# Side-chain edits to a nanobody against a methyltransferase DNA-binding domain

The target is a methylated-DNA-[protein]-cysteine S-methyltransferase DNA binding domain-containing protein from Bacteroidota.

Target sequence: MIPRNPTEAQRNFFQEVHEVVRLVPAGRVTTYGAIAHYLGARHGARMVGWAMMAAHTADGYVPAHRVINRNGQLTGRLHFATPTAMQEALEAEGVRVIEDEVQEFKRLFWDPTAELE

Starting nanobody, numbered sequentially along the chain: QVQLQESGGGLVQPGGSLRLSCAASGFTVSDYVMSWVRQAPEKGLEWVSTIFPGDFPSYYKDSVKGRFTVSRDNAKNTLYLQMNSLKPEDAAQYYCAREDFSGIGGPFSGSVLRGQGTQVTVSS

All structures and binding effects here are computed, not measured, and may be mistaken.

## 1. Positions 57 and 99

The first candidate puts glutamine in place of both Pro57 in the binder's CDR2 and Glu99 in CDR3. Their contacts are unknown, since the starting design cannot be placed reliably on the target. By prediction, the variant should bind less tightly than the start, which remains the current lead. It too lacks a dependable pose, leaving the loss unexplained.

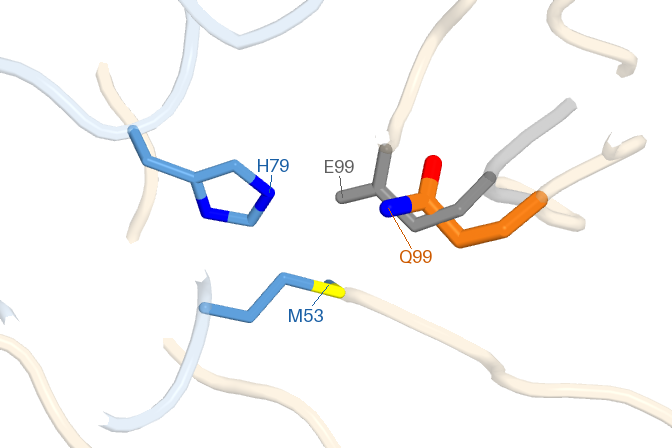
Glutamine (orange) in place of Glu99 (gray), with target Met53 and His79 (blue). Here and below, any dashes link polar atoms that lie close in one sampled model; the text follows the consensus of the predictions, so the two can differ.

## 2. Positions 104 and 109

Threonine goes in place of Ile104 and glycine in place of Ser109, CDR3 residues with no known partners. The computed call for this pair is that binding is flat. The pose stays uncertain, and neither edit is kept.

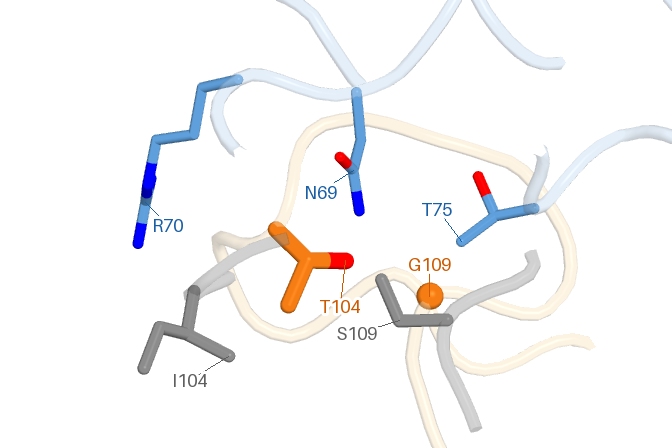
Threonine in place of Ile104 and glycine in place of Ser109, with target Asn69, Arg70 and Thr75.

## 3. Position 56

Glutamate in place of Phe56 exchanges a CDR2 aromatic ring, its contacts undefined, for a negative charge. As modelled, the variant probably binds worse and is set aside. The position may prefer a nonpolar side chain, though there is no trustworthy pose to confirm this.

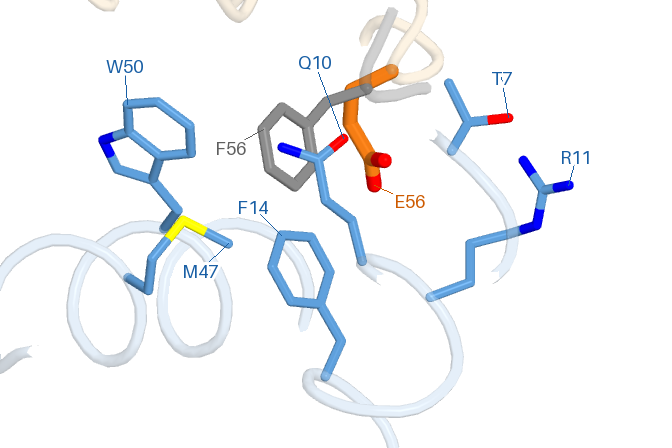
Glutamate in place of Phe56, with target Gln10, Arg11, Phe14 and Trp50.

## 4. Positions 56 and 103

This candidate has methionine in place of Phe56 and, in CDR3, glutamate in place of Gly103. Neither old residue has known contacts. The variant is expected to bind more tightly and becomes the current lead.

A credible pose now emerges. Met56 lies against target Gln10, Arg11 and Phe14, while Glu103 hydrogen-bonds to the backbone of target Gly33 and rests on target Ala45 and Arg70. A flexible nonpolar chain and a new polar anchor could each help, but their effects cannot be separated.

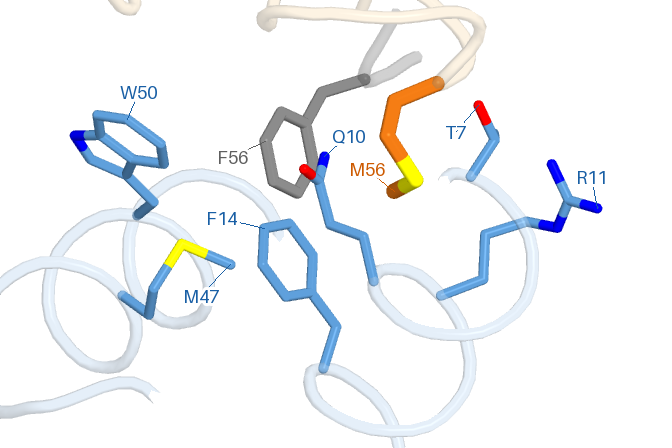
Methionine in place of Phe56, with target Gln10, Arg11 and Phe14.

## 5. Position 105

Aspartate goes in place of Gly105, a CDR3 residue that only grazes target Asn69 and Thr75. The call here is that predicted binding is sharply up, and the edit joins the current lead.

Asp105 sits against target Asn69 and Arg70, forming a salt bridge with the arginine and a hydrogen bond to its backbone. The nanobody shifts, bringing its Val33 onto target Met53 and its Val37 onto target Leu78. Binder Phe101 leaves target Tyr32 and Ala45 for Trp50, and binder Ile104 loses a backbone hydrogen bond to target Asn69. The short carboxylate plausibly anchors CDR3 in a position that improves hydrophobic packing elsewhere.

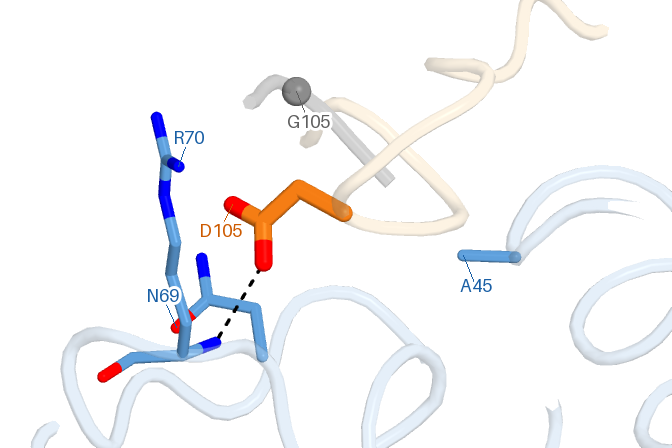
Aspartate in place of Gly105, with target Asn69 and Arg70 and the old binder laid onto the new pose.

## 6. Position 109

Proline goes in place of Ser109, which brushes target Thr75 and Arg77. The prediction is that this variant probably binds much worse, so it is dropped. Pro109 rests on target Thr75, but binder Phe52 leaves target Met53, Asp105 leaves target Asn69, and Ser102 loses its backbone hydrogen bond with target Arg46. Proline's restricted backbone may distort the loop in this sequence context.

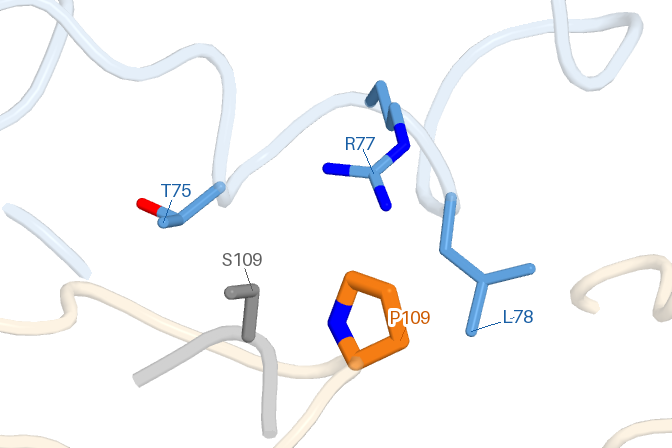
Proline in place of Ser109, with target Thr75, Arg77 and Leu78.

## 7. Positions 105 and 107

Glycine returns in place of Asp105, the partner of target Asn69 and Arg70. Aspartate also goes in place of Pro107, which lies against target Tyr32 and Thr75 and hydrogen-bonds to the latter through its backbone. By prediction, the variant should bind far less tightly, and the current lead stands.

In a shifted pose, Asp107 meets target Asn69 and Gly105 hardly reaches target Arg70. Binder Val33 leaves target Met53, and the backbone bonds to target Ala45 and Arg46 disappear. An acid two positions along apparently cannot substitute for Asp105, although losing the proline may also matter.

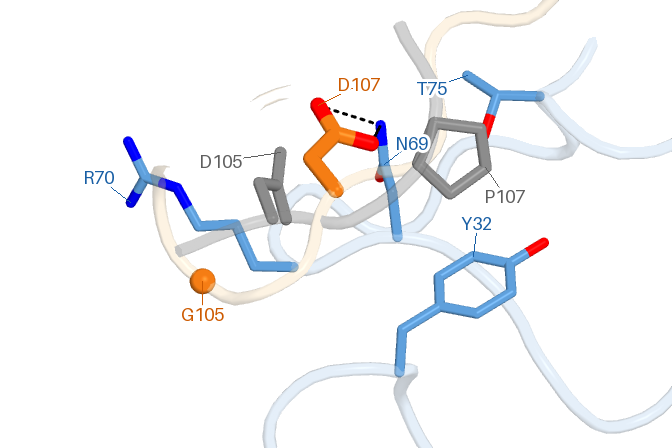
Glycine in place of Asp105 and aspartate in place of Pro107, with target Tyr32, Asn69, Arg70 and Thr75 and the old binder laid onto the new pose.

## 8. Positions 33 and 105

Isoleucine goes in place of Val33, a CDR1 residue touching target Trp50 and Met53, and threonine in place of Asp105, which pairs with target Arg70. The computed call is that binding is steeply down, and neither edit is kept. No reliable pose remains. Lost charge pairing, crowding by the larger isoleucine, or both could be responsible.

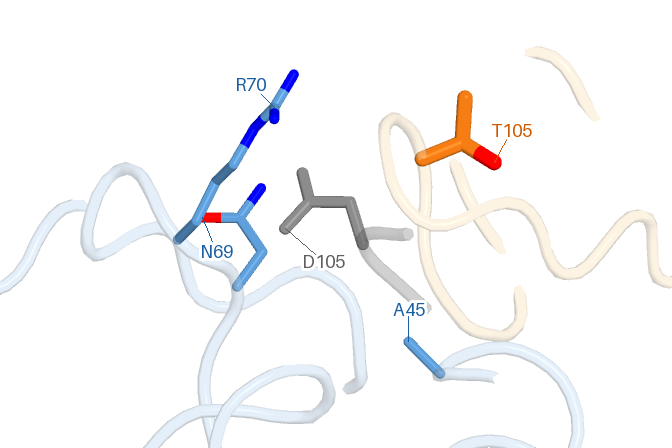
Threonine in place of Asp105, laid onto the earlier pose, with target Asn69 and Arg70.

## 9. Positions 31 and 54

Threonine goes in place of Asp31 in CDR1 and aspartate in place of Gly54 in CDR2. Neither old residue touches the target consistently. As modelled, the variant probably binds worse and is not retained. Thr31 makes no lasting contact and Asp54 only skims target Gln10, so the contacts do not explain the decline.

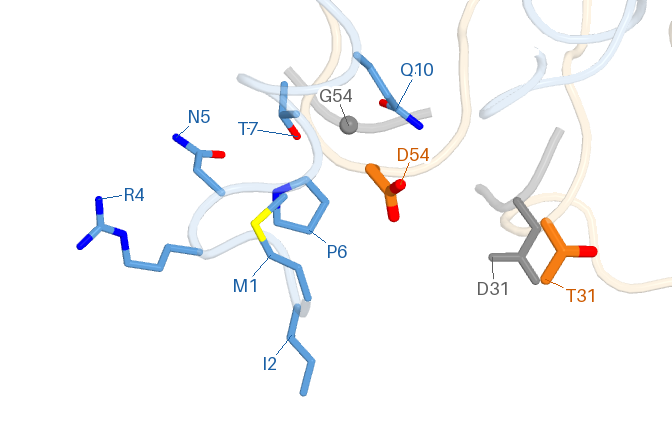
Threonine in place of Asp31 and aspartate in place of Gly54, with target Arg4, Pro6, Thr7 and Gln10.

## 10. Positions 29 and 103

Phenylalanine goes in place of Val29, a CDR1 residue without a regular partner, and aspartate in place of Glu103. In the current lead, Glu103 shares a backbone hydrogen bond with target Ala45 and lies along target Arg46, forming a salt bridge. The variant is expected to bind less tightly and is discarded.

Phe29 finds no partner, Asp103 scarcely reaches target Ala45 and Arg46, and Asp105 slips off target Asn69. Aspartate keeps the charge but is likely too short, though an indirect effect of Phe29 is possible.

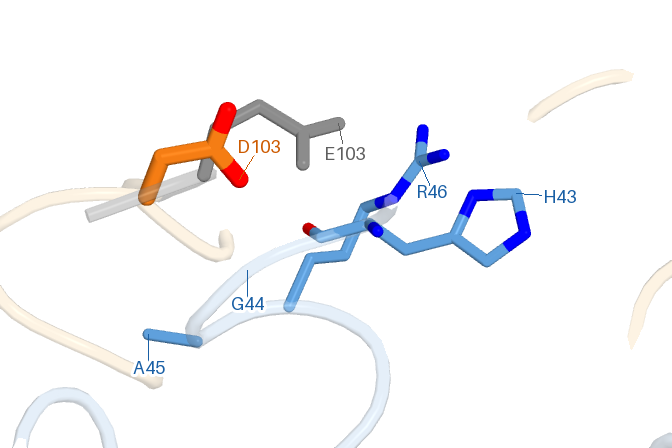
Aspartate in place of Glu103, with target Ala45 and Arg46.

## 11. Positions 31 and 103

Asparagine goes in place of the unengaged Asp31, and leucine in place of Glu103, the partner of target Ala45 and Arg46. The call is that predicted binding is far down, leaving the current lead unchanged.

The pose moves, with Leu103 against target Tyr32, Gly33 and Ala45 and Asn31 grazing target Trp50. Binder Ile104 regains its bond to target Asn69, but Val37 leaves target Leu78, and Phe101 trades target Trp50 and Met53 for Tyr32 and Ala45. The new packing seemingly cannot repay the lost salt bridge and displaced hydrophobic contacts.

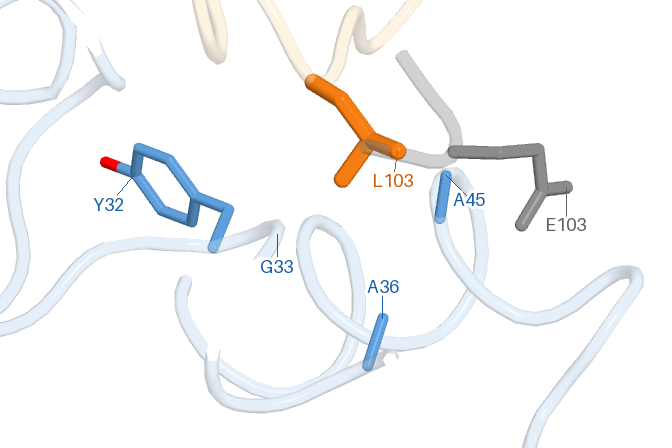
Leucine in place of Glu103, with target Tyr32, Gly33 and Ala45 and the old binder laid onto the new pose.

## 12. Positions 33 and 56

Aspartate goes in place of Val33, which rests on target Trp50 and Met53, and tyrosine in place of Met56, now against target Pro6 and Phe14. By prediction, the variant probably binds much worse, and it is dropped. It can no longer be placed with confidence. Burying a charge against nonpolar residues is a likely cost, but the bulkier tyrosine may contribute.

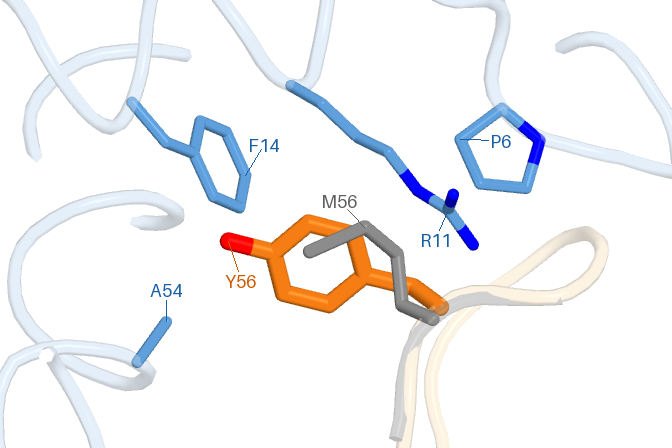
Tyrosine in place of Met56, laid onto the earlier pose, with target Pro6, Arg11 and Phe14.

## 13. Positions 31 and 59

Asparagine again goes in place of the unengaged Asp31, now with tryptophan in place of Tyr59, a CDR2 residue lying on target Ala54 and Thr57. As modelled, the variant should bind far less tightly, so neither edit is kept.

Asn31 has no stable partner, while Trp59 meets target His56 and Thr57. The nanobody shifts, losing its Val37 contact with target Leu78 and its backbone bonds to target Ala45 and Arg46. The larger ring may lever it out of position.

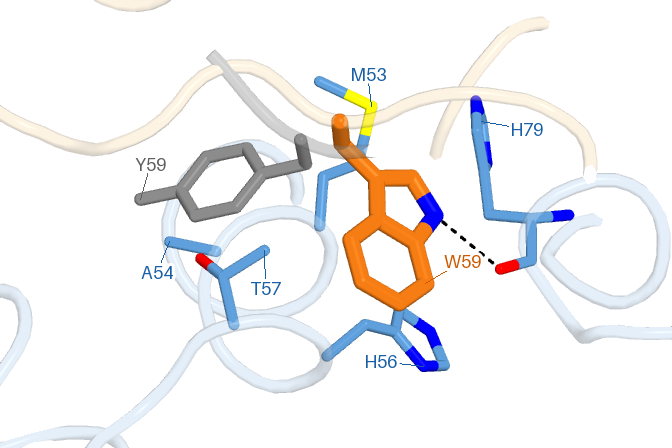
Tryptophan in place of Tyr59, with target Ala54, His56 and Thr57.

## 14. Position 105

Tyrosine in place of Asp105 alters the residue that holds target Asn69 and Arg70. The computed call is that binding is sharply down, and aspartate stays.

Tyr105 hydrogen-bonds through its backbone to target Asn69 and Thr75 but does not engage Arg70. Binder Phe101 swings from target Trp50 to Tyr32 and Ala45, and binder Val33 and Val37 lose target Met53 and Leu78, respectively. This largely reverses the changes in candidate 5, suggesting that the small acid sustains that packing.

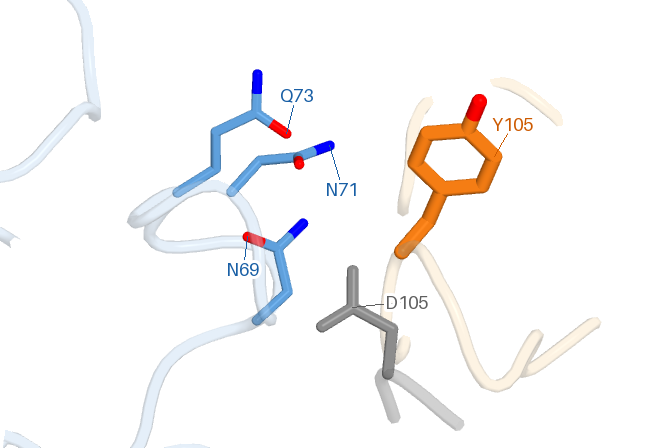
Tyrosine in place of Asp105, with target Asn69, Asn71 and Gln73 and the old binder laid onto the new pose.

## 15. Position 103

Histidine goes in place of Glu103, which bonds to target Ala45 and Arg46. The prediction is that the variant probably binds much worse, and glutamate stays. His103 makes no lasting contact. In the shifted pose binder Asp55 reaches target Thr7, but Val37 leaves target Leu78, Phe52 leaves target Met53, and Ser102 loses its bond with target Arg46. This single edit suggests that the glutamate's salt bridge steadies the wider interface.

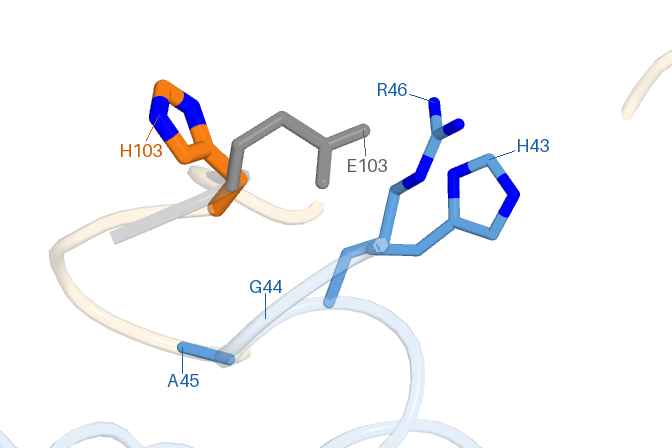
Histidine in place of Glu103, with target Gly44, Ala45 and Arg46.

## 16. Positions 108 and 109

Lysine goes in place of Phe108, a CDR3 residue with no regular partner, and proline in place of Ser109, which brushes target Thr75 and Arg77. The variant is expected to bind more tightly, and both edits enter the current lead.

Pro109 rests on target Thr75, which Lys108 only grazes. Binder Tyr59 leaves target Thr57, and Pro107 loses its hydrogen bond to target Thr75, so the contacts do not explain the gain. Since the same proline alone fares much worse in candidate 6, replacing Phe108 may let the loop accommodate it. Lysine alone is untested.

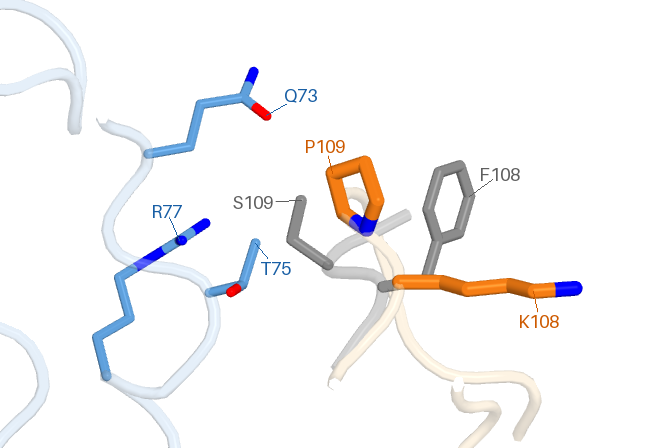
Lysine in place of Phe108 and proline in place of Ser109, with target Gln73, Thr75 and Arg77.

## 17. Position 105

Alanine goes in place of Asp105, which still touches target Asn69 and Arg70 and bonds to the arginine's backbone, though now without the salt bridge. The call is that predicted binding is steeply down, and the edit is dropped.

Ala105 scarcely reaches target Asn69. Binder Val37 leaves target Leu78, while binder Trp47 and Ser102 lose their hydrogen bonds to target His79 and Arg46, respectively. Aspartate's value therefore seems to lie in hydrogen bonding and fit as well as charge.

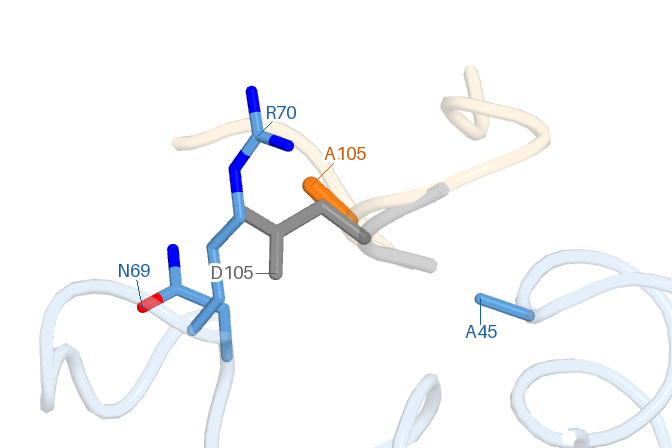
Alanine in place of Asp105, with target Ala45, Asn69 and Arg70.

## What the predictions favor

The best design is candidate 16, predicted to bind far better than the start, with a confidently modelled interface. It carries Met56, Glu103, Asp105, Lys108 and Pro109.

Final sequence: QVQLQESGGGLVQPGGSLRLSCAASGFTVSDYVMSWVRQAPEKGLEWVSTIFPGDMPSYYKDSVKGRFTVSRDNAKNTLYLQMNSLKPEDAAQYYCAREDFSEIDGPKPGSVLRGQGTQVTVSS

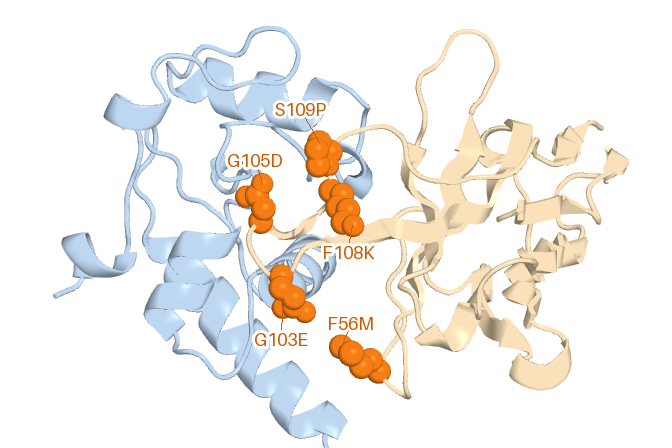
The final complex, with the target pale blue, the binder pale orange and the side chains that differ from the start as orange spheres.

The predictions most clearly favor two acids in CDR3. Position 103 suits glutamate, long enough to pair with target Arg46 while the binder backbone at 102 and 103 bonds to target Arg46 and Ala45. Position 105 suits aspartate, fitted against target Asn69 and Arg70. Further along, binder Pro107 and Pro109 lie on target Thr75, with Pro109 favored only alongside Lys108.

Much of the remaining interface is nonpolar. Binder Val33, Phe52, Pro53 and Phe101 cover the patch formed by target Trp50 and Met53. Binder Met56 meets target Gln10 and Phe14, and Tyr59 meets target Ala54. Framework Val37 and Leu45 contact target Leu78, while binder Trp47 and Glu99 hydrogen-bond to target His79.

The predictions argue against removing either CDR3 anchor. Less firmly, because the evidence comes from paired edits, they also disfavor shortening Glu103, moving the acid from 105 to 107, adding charge or bulk at binder position 33, and enlarging the ring at 59.